Designing a minibinder against an OB domain

A protein surface that mixes nonpolar and charged side chains poses a chemical problem. A binder gains by shielding the nonpolar groups from water, but any charge it covers loses its own water and needs a partner in return. The site considered here, on an OB domain-containing protein from a Candidatus Moranbacteria bacterium, is such a surface, built mostly from strands and loops.

The target sequence is: MDNEYVELKNLEQYIGQQVRISGIVEEIEDHGGILFLNIRDLEFFIRALVIPDKERAFSVAKNIKRGYLVDLLGLVKKSPLSSNDFLCEIEVETLAIISARTRVANIIKIAESE

The starting design, a 94-residue minibinder, is: SKSSLDKALDKLRKMAKEEGLEVKVDKENRRIELINPATGKRLRGMIEEPDPDHPLDDVSVVFRTSKGLIMLEFDEDGKYSTTSTFEELVEMLR

A model of the two together, with the target as the first chain:
């Protein structure tokens, strides 16, 4: 079931709904065994959380590094800490790495030199 | 000598020119547009510079599209080094 991409600037309109987004990972934080991905789309940011119970998504998240392009499906929730950060966040259901930054480039460069 | 950013932008301009596209760069704000003057369509993007701790790193240019963000990567010599999807950007701008 393909959902259309939602722009991060409009995410507040989707609180309580499942959405699809893509973005560049700016930071990965581990808080109590939950992985938090800080994701950017141009000037907009969102925090996506990956709970270990979502085993496939969690396994993917452990391999994510800063600068990776990712695609995810998740539930938009009101952020519990809305003072000076994001008004909402996404609880991730599925997660995919679309482009790995440096590693993919190096593999292609080696193949081209042969 | 030319920075890796300048090399990447030079390469992107050459790729765009071959497809009849124009590139508009705002280096100060690390913004970029890819424009098809024949259709008036454009895609907004940004320049993603490498982690400061890795100064020999690749430059990325990331475009916002209806299908999500599309990343183009250029190595430190400015060579286009990904198998992604410049052709997909061209098609979106037709």
């Amino acid at each position: 079931m393909d959902n259309e991409y939602v722009e991060l600037k409009n995410l507040e309109q989707y609180i309580g709904q499942q959405v699809r987004i893509s973005g560049i990972v700016e930071e990965i934080e581990d808080h109590g065994g939950i992985l938090f991905l800080n994701i950017r789309d141009l000037e907009f940011f969102i925090r996506a959380l990956v709970i270990p119970d979502k085993e496939r998504a969690f396994s993917v998240a452990k391999n994510i590094k800063r600068g990776y392009l990712v695609d995810l499906l998740g539930l938009v929730k009101k952020s519990p800490l809305s003072s000076n950060d994001f008004l909402c966040e996404i609880e991730v259901e599925t997660l995919a790495i679309i482009s790995a930054r440096t590693r993919v480039a190096n593999i292609i460069k080696i193949a081209e030199s042969e | 000598s030319k920075s890796s950013l300048d090399k990447a932008l030079d390469k992107l301009r050459k790729m765009a020119k071959e497809e009849g596209l124009e590139v508009k760069v705002d280096k100060e704000n690390r913004r970029i547009e890819l424009i098809n003057p024949a259709t008036g369509k454009r895609l907004r993007g940004m320049i993603e510079e490498p982690d400061p701790d890795h100064p020999l790193d690749d430059v990325s240019v990331v475009f916002r599209t209806s299908k999500g963000l599309i990343m183009l990567e250029f190595d430190e010599d400015g060579k286009y080094s990904t198998t992604s999807t410049f052709e997909e950007l061209v098609e979106m701008l037709r």

All structures here are computed, and every effect comes from comparing predicted interfaces, so nothing has been measured.

In the starting model, the binder lays its strands across target Ile24, Leu42 and Leu69, and its own Leu69 hydrogen-bonds through the backbone to target Ser22. Binder Arg31, Glu48 and Arg64 form salt bridges with target Glu43, Arg40 and Asp41, respectively. Each mutant is made from, and compared with, the current lead, which at first is the starting design.

Mutant 1. V62W is predicted to impair binding. Binder Val62, on the fourth strand, rests against target Ile24. With tryptophan in its place, the model cannot position the binder reliably, so there are no new contacts to examine. A reasonable inference is that the large indole ring does not fit among the side chains that surround it in this design. The starting design remains the current lead.

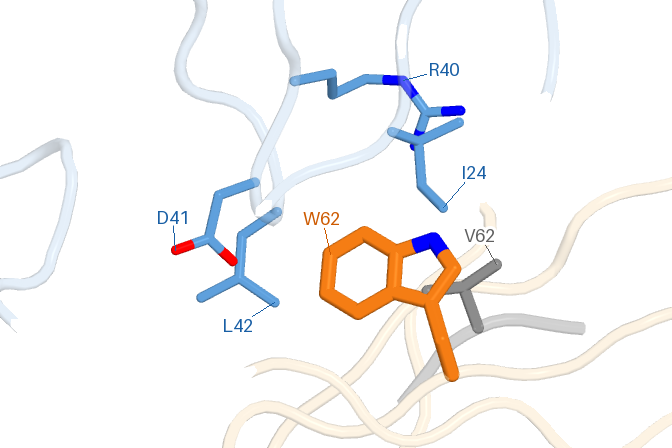
V62W near target Ile24, Arg40, Asp41 and Leu42, with the old side chain in gray, the new one in orange and target residues in blue. Throughout, dashed lines are the polar contacts of just the one model drawn; some don't hold up in repeat predictions, and the text doesn't count them.

Mutant 2. L69T is also expected to weaken binding. On the fifth strand, binder Leu69 adds to its backbone hydrogen bond by packing against target Ser22, Gly23 and Leu69. The threonine mutant has no dependable docked structure. Threonine has the same backbone groups to offer, so the likelier cause is its shorter, more polar side chain, which would cover this patch less well. Leucine stays.

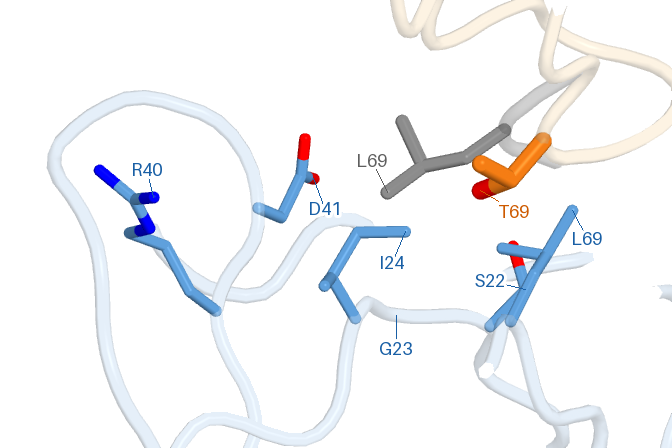
L69T, laid onto the earlier design's pose, beside target Ser22, Gly23, Ile24 and Leu69.

Mutant 3. T82I leaves predicted binding about the same. Binder position 82 lies in a loop, and neither threonine nor isoleucine makes lasting contact with the target. Extra nonpolar surface is of little use when there is nothing to bury it against, and the change is not kept.

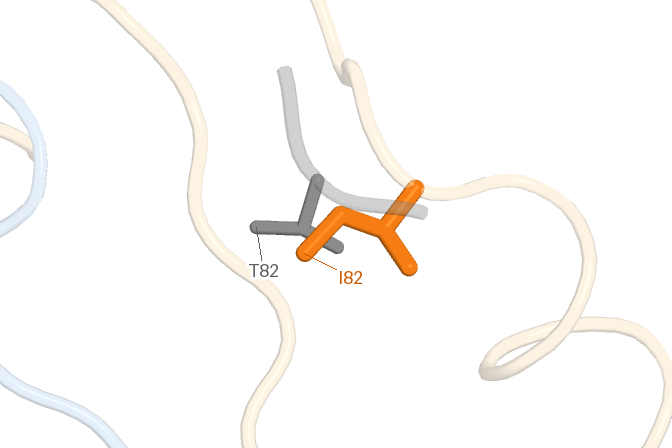
T82I, with the old binder laid onto the new pose and no target residue close enough to draw.

Mutant 4. S81K has no appreciable effect on predicted binding. Ser81, in the same binder loop, stays clear of the target, while the longer lysine just grazes target Thr102. Elsewhere, binder Glu73 gains a hydrogen bond to target Ser99. These additions bring no evident advantage, so the current lead is unchanged.

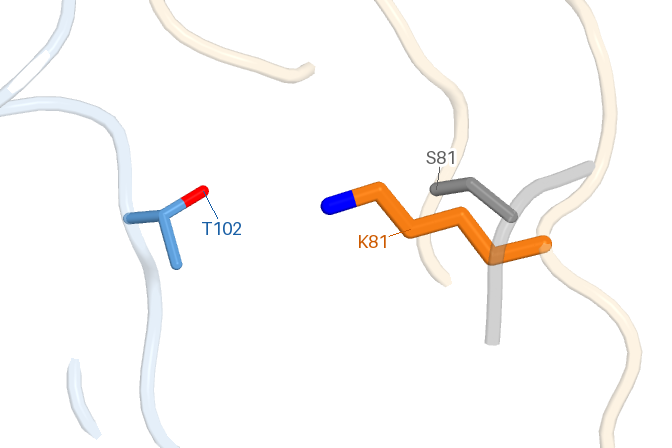
S81K near target Thr102, with the old binder laid onto the new pose.

Mutant 5. R64L is predicted to improve binding. Binder Arg64, on the fourth strand, packs against target Glu7 and forms a salt bridge with Asp41. Leucine gives up the bridge but keeps the contact with Glu7 and adds one with target Leu42. The binder also shifts: its Arg31 gains a hydrogen bond to the backbone of target Leu42, and its Glu73 gains one to Ser99. Close approaches between like charges disappear, namely binder Arg30 with target Arg40 and binder Glu48 with target Glu26. Nonpolar packing and the better arrangement of charges probably outweigh the lost bridge, whose value is in any case reduced by the cost of stripping water from its charges. This mutant becomes the current lead.

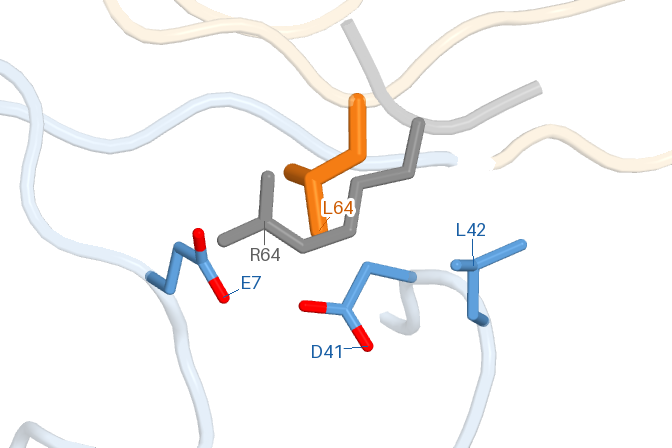
R64L beside target Glu7, Asp41 and Leu42.

Mutant 6. V62W, now made alongside Leu64, improves predicted binding. In the shifted lead, binder Val62 no longer touches the target consistently, whereas tryptophan reaches target Ile24, Asp41 and Leu42. Binder Leu69 trades its packing on target Ser22 for packing on Ile24, and binder Met46 loses contact with Asp41. The only sequence difference from mutant 1 is at position 64, which lies on the same face of the strand. Replacing that arginine, with the accompanying shift, seems to have opened a space that the indole can fill. The value of a change can thus depend on its neighbors. The current lead now carries R64L+V62W.

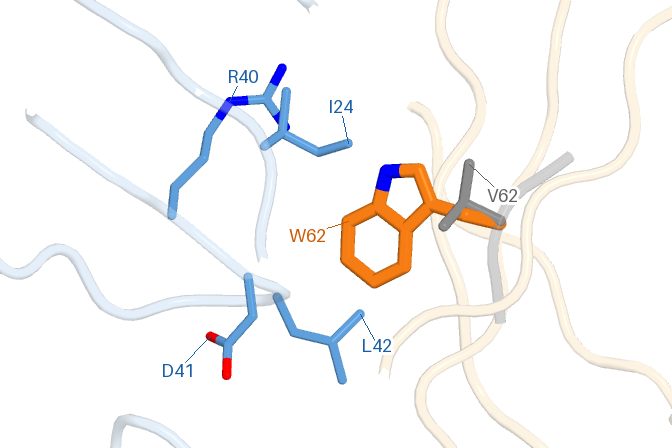
V62W beside target Ile24, Arg40, Asp41 and Leu42.

Mutant 7. L69Y is predicted to impair binding severely. In the current lead, binder Leu69 sits against target Gly23, Ile24 and Leu69 while its backbone bonds to Ser22. With tyrosine, no convincing complex emerges. The strands of the two proteins must come close to form that bond, and a rigid ring may hold them apart. The change is discarded.

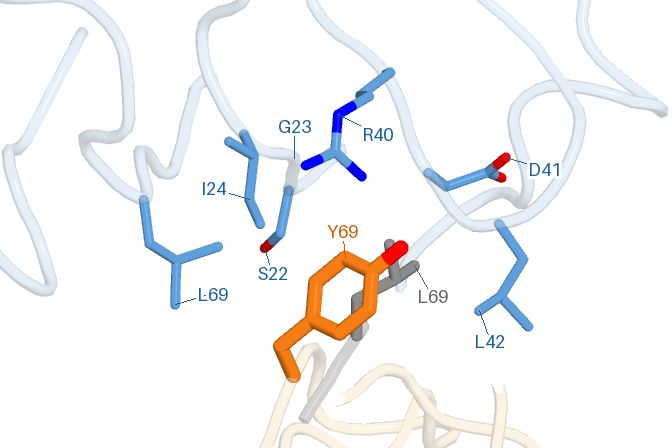
L69Y with target Ser22, Gly23, Ile24 and Leu69 among the residues drawn.

Mutant 8. With L69I, predicted binding is essentially unchanged. Isoleucine preserves the backbone hydrogen bond and the packing on target Gly23 and Leu69, and it touches Ser22 in place of Ile24. Binder Leu64 also picks up a contact with target Asp41. Since isoleucine, like threonine, branches at the beta carbon, branching alone is unlikely to explain mutant 2, although that mutant had a different background. An aliphatic group of about leucine's size seems to be what matters. The current lead keeps leucine.

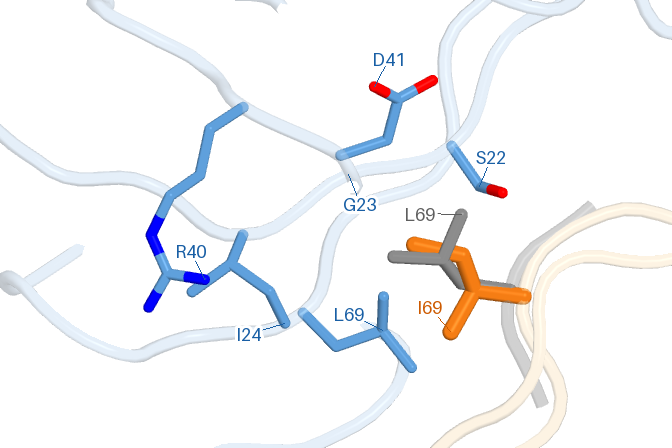
L69I next to target Ser22, Gly23, Ile24 and Leu69.

Mutant 9. L69F causes a large loss in predicted binding. The backbone bond and close packing of binder Leu69 give way to an uncertain placement of the whole binder. Phenylalanine lacks the hydroxyl of tyrosine yet fares similarly, which points to the size and shape of the ring as the difficulty. Being hydrophobic is apparently not enough here, and leucine is retained.

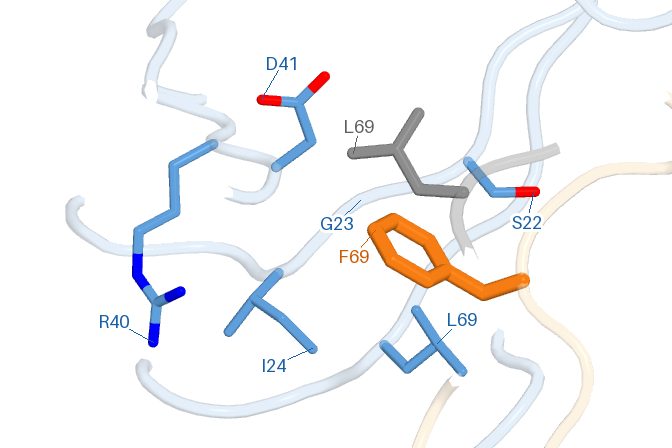
L69F facing target Ser22, Gly23, Ile24 and Leu69.

Mutant 10. S66D makes little difference to predicted binding. Binder Ser66 lies in a loop at the edge of the interface, where it only brushes target Tyr5, and aspartate does the same. The new charge presumably stays in water, with neither a partner to gain nor a burial cost to pay. The change is not carried forward.

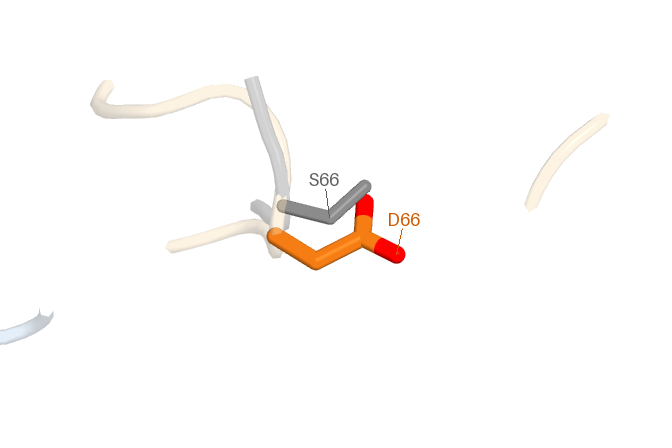
S66D, with no target residue near enough to be drawn.

Mutant 11. G45L is expected to impair binding greatly. Binder Gly45, on the third strand, makes only glancing contact with target Leu42. Leucine might seem a natural partner for that residue, but the mutant cannot be docked with confidence. Glycine may be leaving room that the interface needs, or the binder's own fold may depend on it. Glycine stays in the current lead.

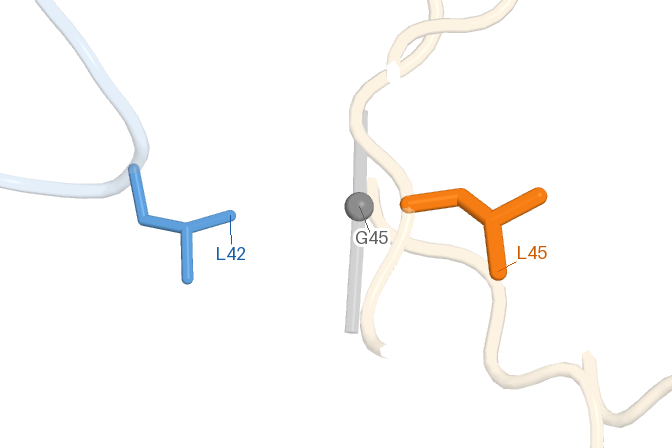
G45L, laid onto the earlier design's pose, near target Leu42.

Mutant 12. For G45W, the prediction is again much weaker binding. The light touch of binder Gly45 on target Leu42 is replaced by no well-defined interface at all. That both an aliphatic and an aromatic side chain do so poorly suggests a lack of space, though smaller replacements are untested. A residue with little contact is not necessarily free to vary, and this change too is dropped.

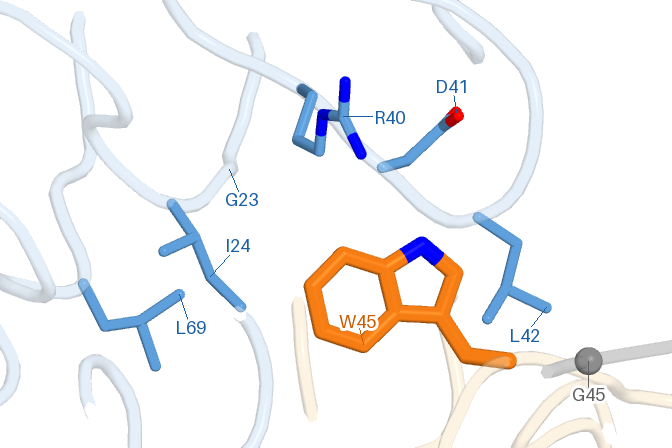
G45W with target Ile24, Arg40, Asp41 and Leu42 among the residues drawn.

Mutant 13. E48D is predicted to impair binding. Binder Glu48, on the third strand, forms a salt bridge with target Arg40. Aspartate has the same charge but is one methylene shorter, and it pairs with target Arg101 instead as the binder shifts. The new bridge evidently does not make up for the old one and the change in position, which suggests that reach matters as well as charge. Glutamate is kept.

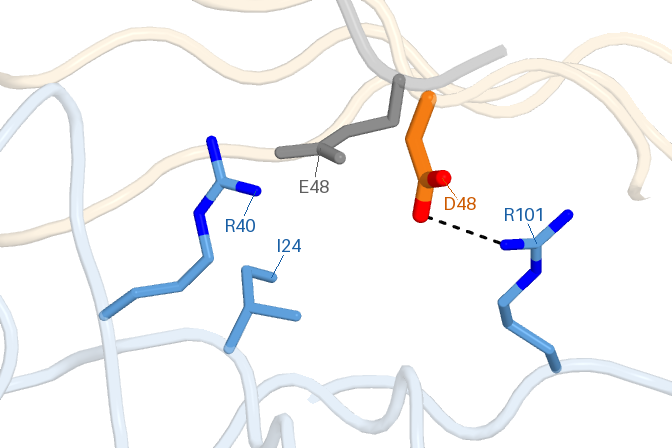
E48D with target Ile24, Arg40 and Arg101.

Mutant 14. L64W sharply reduces predicted binding. Binder Leu64 fits against target Glu7 and Leu42, but with tryptophan the model finds no trustworthy arrangement of the partners. A second indole so close to binder Trp62 probably overcrowds the region. Of the side chains tried here, the compact, nonpolar leucine does better than either the charged arginine or the bulky tryptophan, and it remains in the current lead.

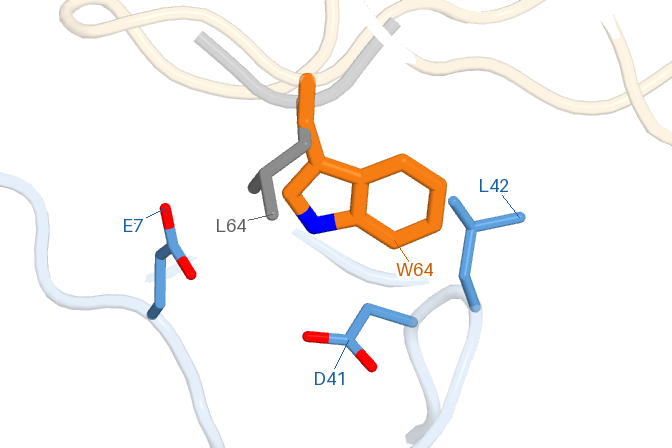
L64W beside target Glu7, Asp41 and Leu42.

Mutant 15. E76D is neutral for predicted binding. Neither glutamate nor aspartate at this binder loop position holds a contact with the target. The shortening that is costly at position 48 goes unnoticed here, presumably because there is no salt bridge to disturb. The current lead stands.

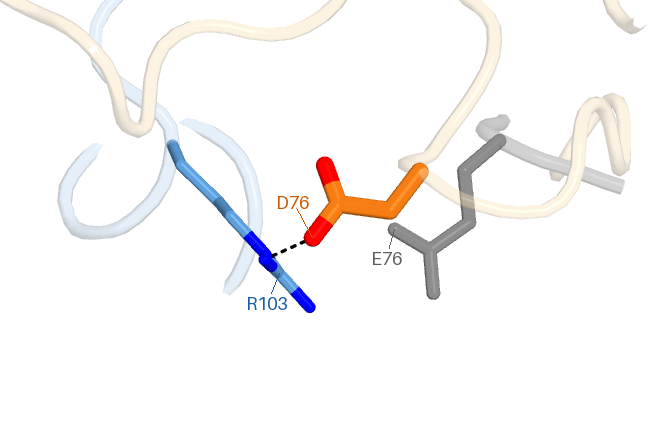
E76D with target Arg103.

Mutant 16. P55L is predicted to improve binding. Binder Pro55, in a loop, has no persistent contact with the target, and leucine itself only skims target Arg101 and Thr102. The larger differences lie next door: as the binder shifts, its His54 comes to pack against target Arg66, and its Leu56 against Gly67 and Arg101. Proline restricts the backbone, so removing it may let the loop settle onto the target, making the benefit mostly indirect. The change is kept.

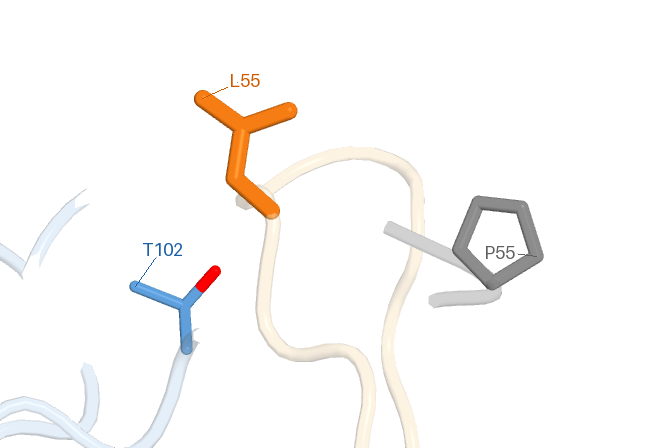
P55L near target Thr102, with the old binder laid onto the new pose.

The best design overall combines R64L+V62W+P55L. It is predicted to bind far better than the starting design, and its interface is modelled with confidence.

Its sequence is: SKSSLDKALDKLRKMAKEEGLEVKVDKENRRIELINPATGKRLRGMIEEPDPDHLLDDVSVWFLTSKGLIMLEFDEDGKYSTTSTFEELVEMLR

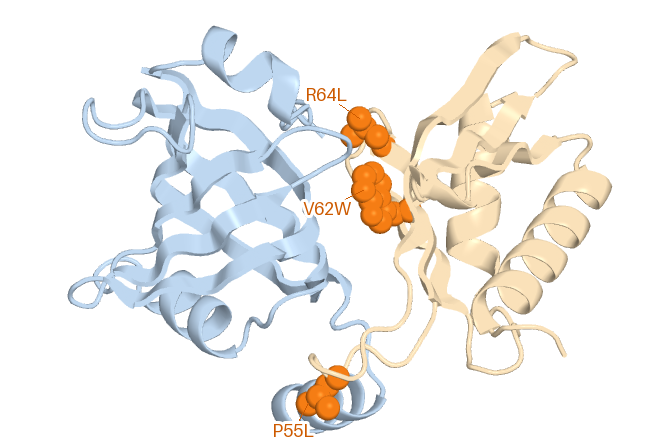
The final complex, with the target in pale blue, the binder in pale orange and the side chains that differ from the start as orange spheres.

For this target, the predictions favor a closely fitted nonpolar center. Binder position 64 suits leucine, packed against target Glu7 and Leu42, and with that leucine present, position 62 suits a tryptophan spanning target Ile24, Asp41 and Leu42. Position 69 calls for leucine or isoleucine, with its backbone bonded to target Ser22. Binder Met46 and Met71 extend the packing to target Leu42 and Leu69, respectively, although neither was varied.

Around this center, the predictions favor well-placed charges and a loop that can lie against the target. Glutamate is preferred at binder position 48, where in the final model it pairs with both target Arg40 and Arg101, while binder Arg31 and Arg44 meet target Glu43. Leucine in place of proline at position 55 accompanies new packing near target Arg66, Gly67 and Arg101. The changes to avoid are aromatic rings or threonine at binder position 69, tryptophan at 64, tryptophan at 62 while Arg64 remains, bulky replacements for Gly45, and a shorter acid at 48. The changes tried at binder loop positions 66, 76, 81 and 82 offer no predicted gain.